Design review of a nanobody against a Flavobacteriaceae sorting domain protein

The target was the secretion system C-terminal sorting domain-containing protein from Flavobacteriaceae.

Target sequence: MIKKLLLTLFLTTSAMSFSQTKTLEKLSAAPNPFTISTNITFNANNVSKITLNVRNVLGKIVFKKEYTTKIGKNSIAFYKDDLATGIYIYSIRDKKEIISKRFVIK

Starting nanobody, numbered sequentially along the chain: EVQLVESGGGLVQPGGSLTLSCAASGFTFSSFFLAWYRQAPGKKRELVAGVDPDGDTYYMDSVKGRFTISRDNAKNSVYLQMNSLRAEDTAVYYCAAFDLEHPSKEYWGQGTLVTVSS

Computed backbone of the complex, before any changes:
Amino acid sequence: MIKKLLLTLFLTTSAMSFSQTKTLEKLSAAPNPFTISTNITFNANNVSKITLNVRNVLGKIVFKKEYTTKIGKNSIAFYKDDLATGIYIYSIRDKKEIISKRFVIK
Amino acid sequence: EVQLVESGGGLVQPGGSLTLSCAASGFTFSSFFLAWYRQAPGKKRELVAGVDPDGDTYYMDSVKGRFTISRDNAKNSVYLQMNSLRAEDTAVYYCAAFDLEHPSKEYWGQGTLVTVSS
């Protein structure tokens, strides 16, 4: 009885330990589409390192940079520079999760 | 089931014209960025033309003035009018639809071959 109770408690605790709390939310780019620049915004629930990746339709990373978040709203200015007109995936990734959306460069 | 079905490809002489059509089923186009891509043998797939939900159009430089993209949300369709065709336009042409808010909603047709040859 005690061994089965301890095992049940261990399994229950392990299941609760696998539940994830969101660390990144509300990813957005405005303006979208943009010609010169956009502001990529998101909310972070922790101070952490994140990577911003931008990928073209072929999956190639065309931009990658690391940032340190603050709790609450974060904003990153992103510039067209030499990127071609088209549709892109932009992603932010921390240790626990990735969130992605698309923007259009005009 | 989500499908994009292209039609209108074929063999055409240089200087000729073709109209490509793409019809969607299983979803509605109205909020999507719609595009035509092409891939020639041994080349990377490249954007040819795009049209966003607001109707703004996008073209690669080599097709500007010769190709026109249009969308008809009521018919759930997107079109590519190709004029003044050149041998370099020979490729498989793909219809694509992209949701800006949900990147997993990315749909491609199977492609239609356009051959520009004498």
């Amino acid at each position: 009885m005690i061994k089965k109770l301890l095992l049940t408690l261990f399994l229950t605790t392990s299941a609760m330990s696998f539940s994830q709390t969101k660390t990144l939310e509300k990813l957005s780019a405005a303006p979208n589409p943009f010609t010169i620049s956009t502001n990529i915004t998101f909310n972070a629930n922790n101070v952490s390192k994140i990577t911003l990746n931008v990928r073209n339709v072929l999956g190639k990373i065309v931009f990658k940079k690391e940032y340190t978040t603050k709790i609450g709203k974060n904003s990153i200015a992103f510039y067209k520079d030499d990127l071609a007109t088209g549709i892109y995936i932009y992603s932010i990734r921390d240790k626990k999760e990735i969130i992605s959306k698309r923007f259009v460069i005009k | 089931e989500v499908q994009l079905v292209e039609s209108g490809g074929g063999l055409v002489q240089p200087g000729g014209s073709l109209t490509l059509s793409c019809a969607a089923s299983g979803f509605t186009f109205s909020s999507f960025f719609l595009a035509w891509y092409r891939q020639a043998p041994g080349k990377k797939r490249e954007l040819v033309a795009g049209v966003d939900p607001d109707g703004d159009t996008y073209y690669m430089d080599s097709v500007k003035g010769r190709f026109t993209i249009s969308r008809d949300n009521a018919k759930n369709s997107v079109y590519l009018q190709m004029n003044s065709l050149r041998a370099e336009d020979t490729a498989v042409y793909y219809c694509a639809a992209f949701d800006l808010e949900h990147p997993s909603k990315e749909y491609w047709g199977q492609g239609t071959l356009v051959t520009v040859s004498s």

The structures and binding effects described here, however plausible, were computed rather than measured.

Round 1 changed Pro103 to Tyr in the binder's CDR3, and the variant ranked far worse than the starting design. Proline had rested against target Ser100 and Lys101, with a backbone hydrogen bond to Arg102. Tyrosine gave no reliable binding pose, suggesting that the loop needed proline's compact, rigid ring beside this strand.

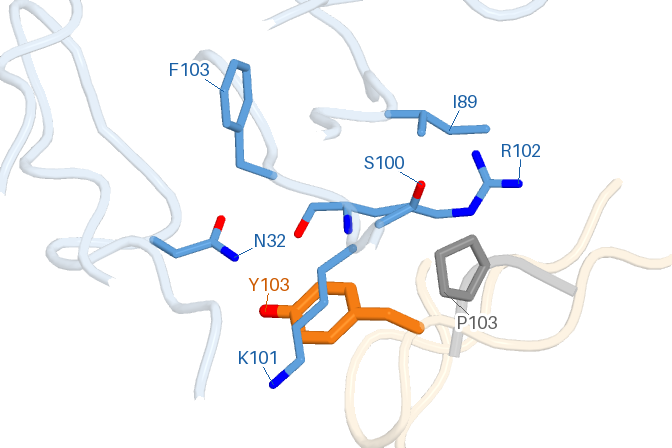
Pro103 to Tyr is overlaid on the earlier pose, with the old side chain gray, the new one orange and target residues, including Ser100, Lys101 and Arg102, blue. These views use one predicted model apiece and draw its polar contacts as dashes; a bond that most other predictions lack is treated as absent in the text.

In round 2, Leu100 to Phe in CDR3 came out far behind in the prediction. Leucine had touched target Ile87 and Arg102 while hydrogen-bonding to Arg102, backbone to backbone. The variant could not be placed with confidence, perhaps because the larger ring disturbed that pairing.

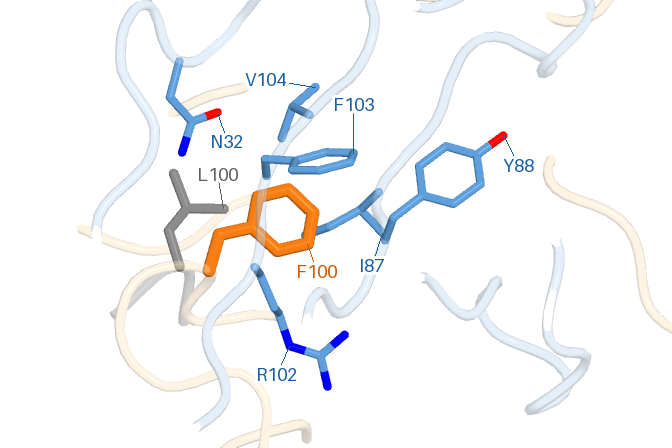
Leu100 to Phe is overlaid on the earlier pose near target Ile87, Arg102 and Val104.

Asp56 to Gln, in CDR2, ranked much worse in round 3. Aspartate had formed a salt bridge with target Lys106, which a neutral amide cannot do. Losing that attraction may be why the modelled complex became uncertain.

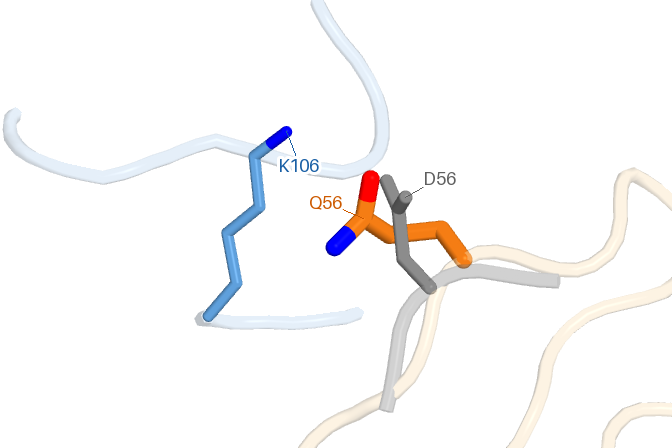
Asp56 to Gln is shown beside target Lys106.

Round 4 tried Leu100 to Asp, which fell far behind the incumbent. An acid might seem a good partner for target Arg102, but no dependable pose emerged. Burying a charge where leucine had met the hydrophobic target Ile87 was plausibly too costly.

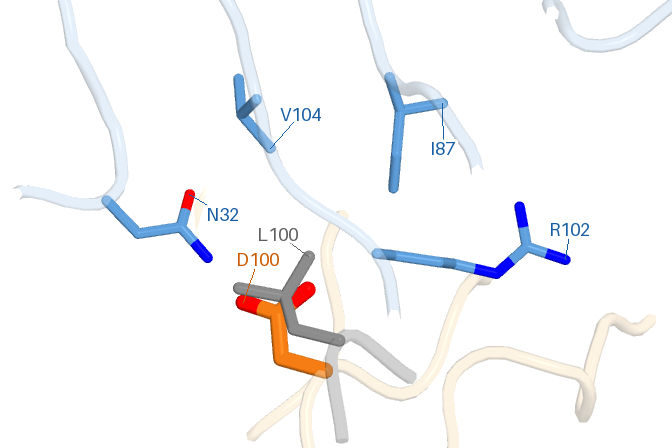
Leu100 to Asp is laid onto the earlier pose beside target Ile87 and Arg102.

With Tyr58 to Ser in CDR2, round 5 ranked far worse. The ring had lain against target Thr85, Val104 and Lys106. Small, polar serine probably offered that patch too little nonpolar surface, and the binder's position was left unresolved.

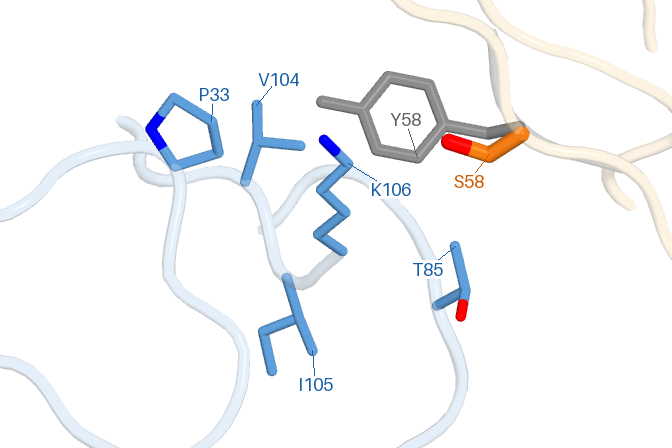
Tyr58 to Ser is overlaid on the earlier pose near target Thr85, Val104 and Lys106.

Phe98 to Met in CDR3 put round 6 far behind. Phenylalanine had spanned target Val57, Ile87 and Arg102, whereas methionine yielded no trustworthy arrangement. Both are hydrophobic, so the ring's flat, rigid shape may have been what mattered.

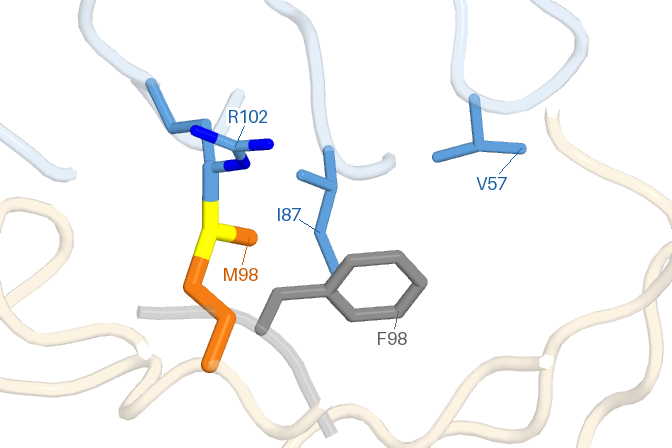
Phe98 to Met appears with target Val57, Ile87 and Arg102.

Round 7 changed Phe33 to Leu in CDR1 and ranked much worse. The ring had covered Ile87 and Val104, hydrophobic residues on the target's strands. No convincing pose was found with leucine, which may have been too small to cover both.

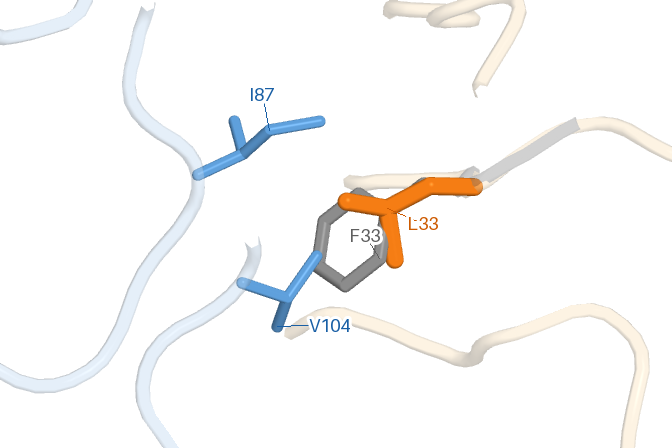
Phe33 to Leu is laid onto the earlier pose beside target Ile87 and Val104.

Leu100 to Thr, in round 8, came out far behind. Leucine's contacts with target Ile87 and Arg102 gave way to an uncertain placement. Aromatic, acidic and small branched replacements had now all fared poorly, suggesting that leucine's shape best supported the backbone pairing.

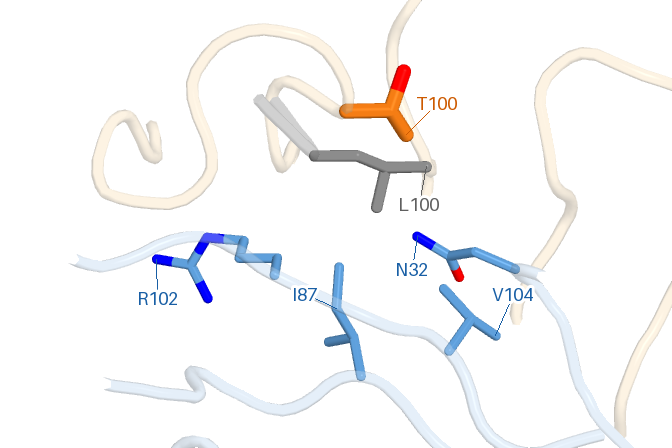
Leu100 to Thr is overlaid on the earlier pose near target Ile87 and Arg102.

Round 9 combined Ser31 to Glu and Leu34 to Met in CDR1; the pair ranked better and became the incumbent. Neither position held a steady target contact before or after. Elsewhere, binder Pro103 gained packing against target Arg102, while binder Glu106 lost its packing there but kept its salt bridge. These shifts did not clearly explain the gain, and neither mutation could be credited alone.

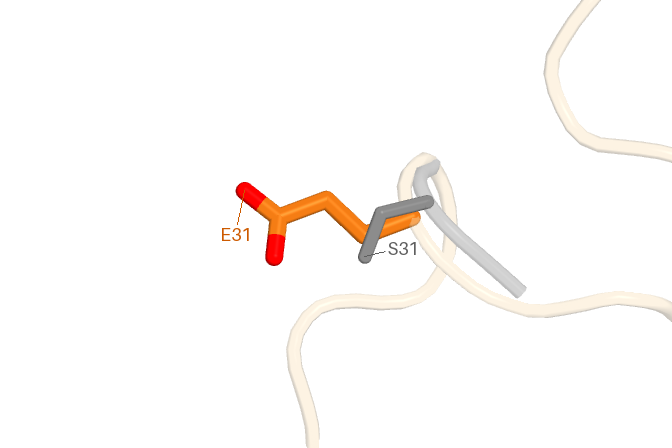
Ser31 to Glu is shown with no target residue near enough to draw.

In round 10, Tyr58 to Leu came out ahead in the prediction and was carried forward. In the incumbent, tyrosine had reached target Pro33, Thr85, Val104 and Lys106, while leucine met only Thr85, so the contacts did not account for the improvement. Taken with the serine result, this suggested a need for some hydrophobic bulk, though not for a ring.

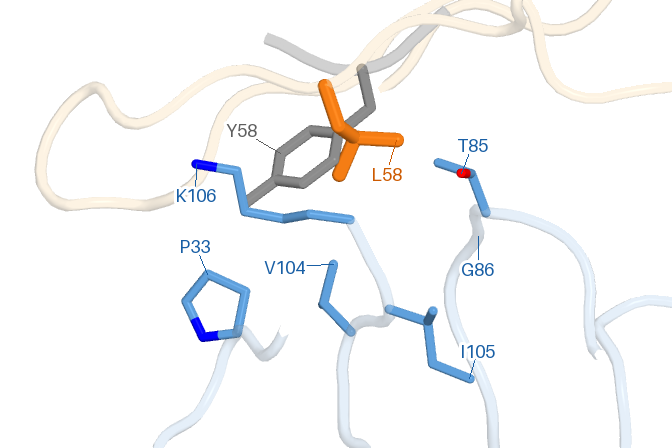
Tyr58 to Leu appears with target Pro33, Thr85, Val104 and Lys106.

Asp56 to Leu ranked far worse than the new incumbent in round 11. The salt bridge to target Lys106 was exchanged for packing against target Pro33. As with glutamine, removing the charge appeared costly, and a nonpolar contact did not make up for it.

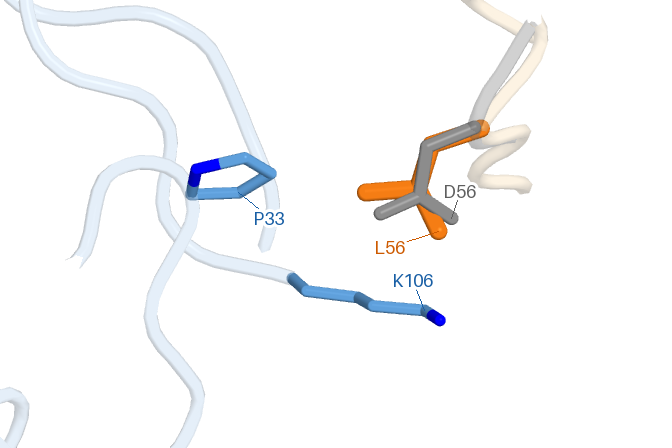
Asp56 to Leu is shown with target Pro33 and Lys106.

Round 12 applied Phe33 to Leu to the updated incumbent, and it came out far behind. Without the ring on target Ile87 and Val104, the binder again had no reliable placement. The mutations adopted since round 7 had apparently not eased its dependence on this contact.

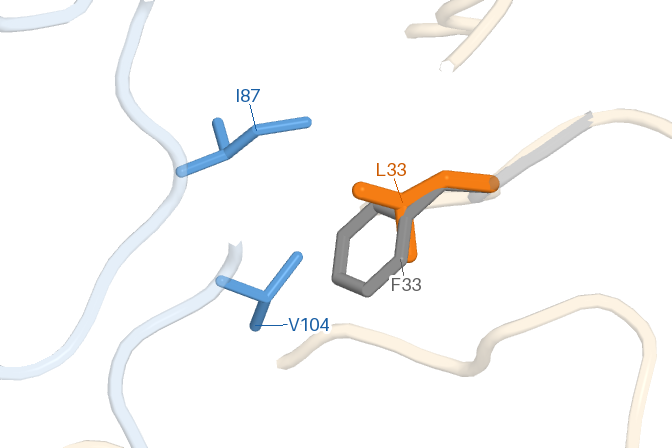
Phe33 to Leu is overlaid on the earlier pose next to target Ile87 and Val104.

Together, Asp99 to Ser and Glu106 to Asp in CDR3 ranked much worse in round 13. Binder Asp99 had only grazed target Arg102, while Glu106 had formed a salt bridge with it. A shorter acid might have failed to reach the arginine, but the pose was uncertain and either mutation could have been responsible.

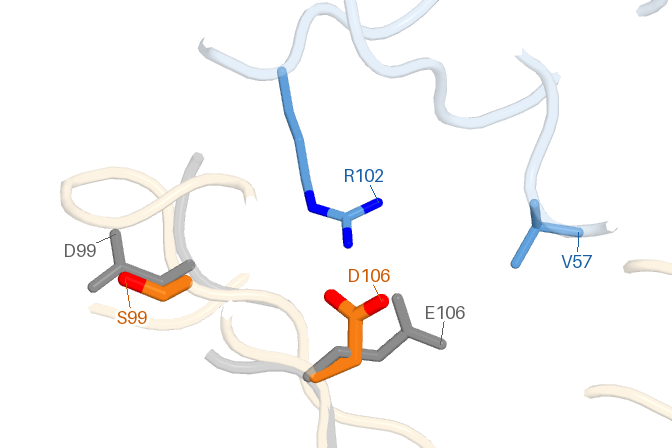
Glu106 to Asp and Asp99 to Ser are laid onto the earlier pose near target Val57 and Arg102.

Round 14 paired Phe33 to Tyr with Pro103 to Gln and finished far behind. Phenylalanine had contacted target Ile87 and Val104, and proline by now lay against target Ile89, Ser100, Lys101 and Arg102. No credible complex emerged, possibly because of a hydroxyl on the hydrophobic patch, a looser CDR3, or both.

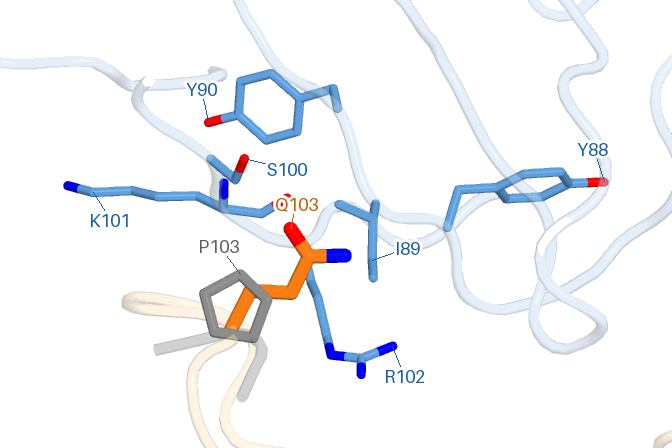
Pro103 to Gln is overlaid on the earlier pose near target Ile89, Ser100, Lys101 and Arg102.

In round 15, Phe98 to Tyr with Glu101 to Asp, both in CDR3, ranked far worse. Tyrosine kept the contacts with target Ile87 and Arg102 but lost Val57, while the shorter acid retained both packing and a salt bridge with target Lys101. That pointed toward position 98, although the mutations were not tested separately.

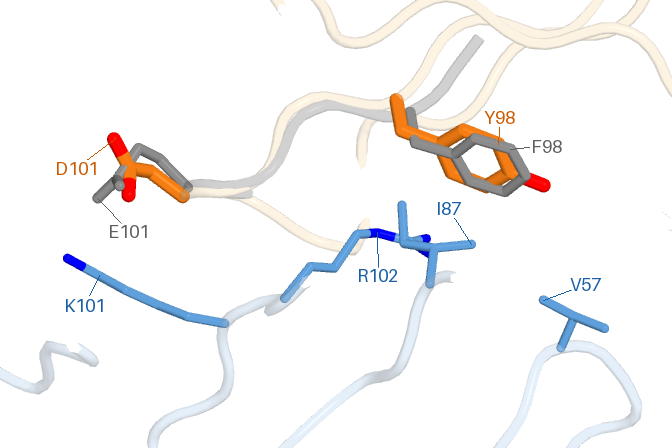
Phe98 to Tyr and Glu101 to Asp appear with target Val57, Ile87, Lys101 and Arg102.

Asp56 to Gln and Phe98 to Ile left round 16 far behind in the prediction. Glutamine merely brushed target Pro33 and Lys106 in place of the salt bridge, and isoleucine kept target Arg102 but lost Val57 and Ile87. Binder Tyr37, Leu100 and Pro103 also came away from target Val57, Ile87 and Ile89, respectively. A new backbone hydrogen bond from binder Asp99 to target Arg102 apparently could not offset this broad loosening.

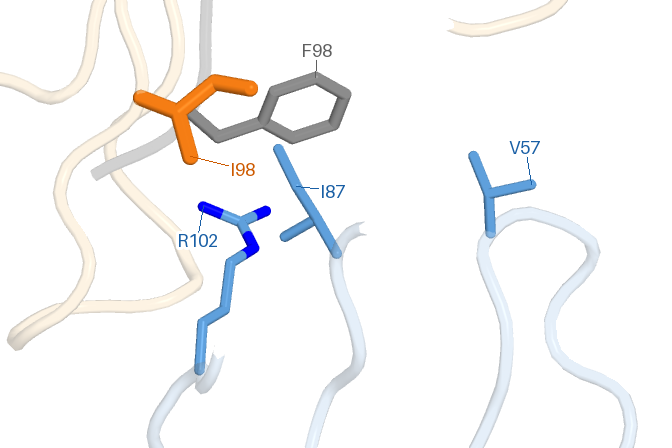
Phe98 to Ile is shown with target Val57, Ile87 and Arg102.

Round 17 joined Pro103 to Gln with Glu106 to Asp, and the result ranked much worse. Both original residues had engaged target Arg102, proline through packing and a backbone hydrogen bond, glutamate through a salt bridge. The variant had no settled pose. Each mutation had also appeared in another poorly ranked pair, which cast suspicion on both without isolating either.

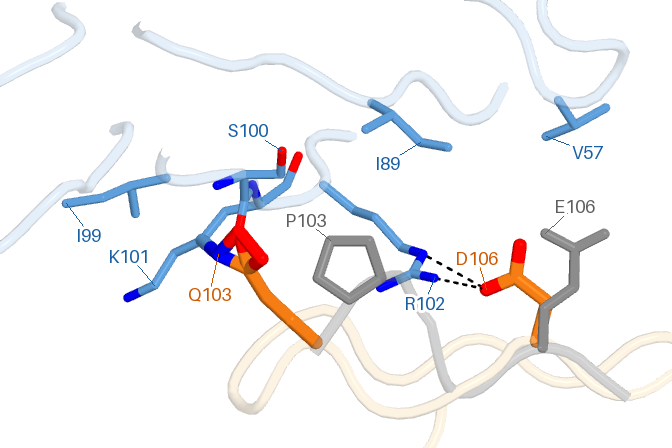
Pro103 to Gln and Glu106 to Asp appear near target Ile89, Ser100, Lys101 and Arg102.

In round 18, Asp52 to Thr in CDR2 ranked better and was kept. Aspartate had scarcely reached target Pro33, whereas threonine packed against it, plausibly because a methyl group suits the nonpolar ring better than a carboxylate does. Binder Asp56 also gained contact with Pro33, and binder Leu58 with target Gly86, while binder Leu100 lost its packing against target Ile87 and Arg102.

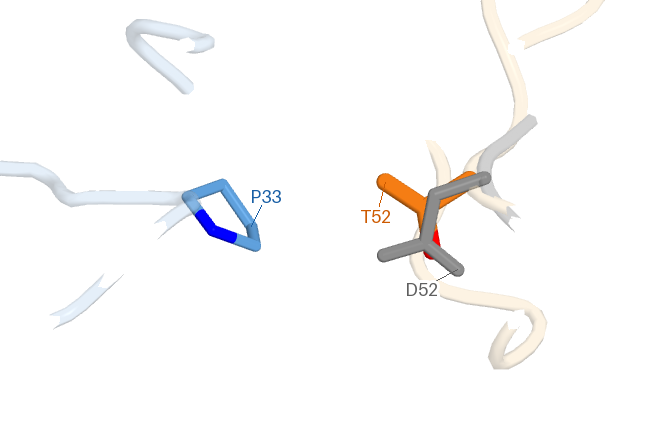
Asp52 to Thr is shown beside target Pro33.

The round 18 design was the best overall and ranked far better than the start. It carried Ser31 to Glu, Leu34 to Met, Asp52 to Thr and Tyr58 to Leu, and its interface was predicted with confidence.

Final sequence: EVQLVESGGGLVQPGGSLTLSCAASGFTFSEFFMAWYRQAPGKKRELVAGVTPDGDTLYMDSVKGRFTISRDNAKNSVYLQMNSLRAEDTAVYYCAAFDLEHPSKEYWGQGTLVTVSS

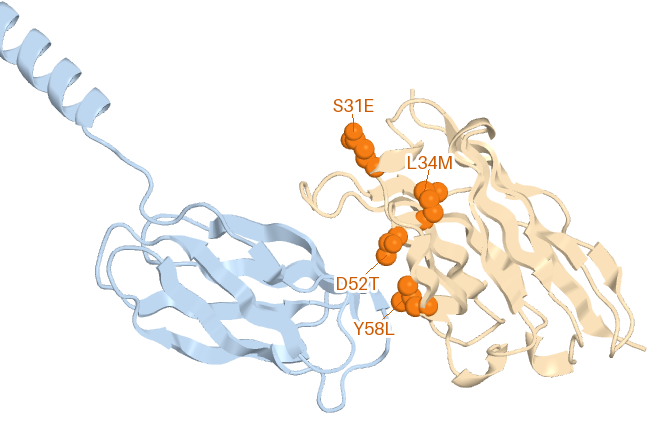
The whole final complex is shown with the target pale blue, the binder pale orange and the side chains that differ from the start as orange spheres.

The predictions favored a binder that covered target Val57, Ile87 and Val104 with phenylalanines at positions 33 and 98. Framework Tyr37 and Trp108 added packing on Val57, and framework Leu47 met target Thr85. Along the target strand from Ser100 to Arg102, the preferred CDR3 kept Leu100 and Pro103 with their backbone hydrogen bonds to Arg102, and paired its Glu101 and Glu106 with target Lys101 and Arg102, respectively.

In CDR2, the predictions preferred a small, uncharged threonine at 52 against target Pro33 and a medium-sized, hydrophobic leucine at 58, which ended up against target Thr85, Gly86 and Val104. They also favored aspartate at 56, although the final model showed it against target Pro33 without a clear salt bridge to Lys106, so charge may not have been its whole contribution. The changes to avoid, by these predictions, were neutralizing binder Asp56, shrinking position 58 to serine, and replacing either interface phenylalanine, Leu100 or Pro103. Shortening the CDR3 glutamates was also disfavored, but was seen only alongside other mutations.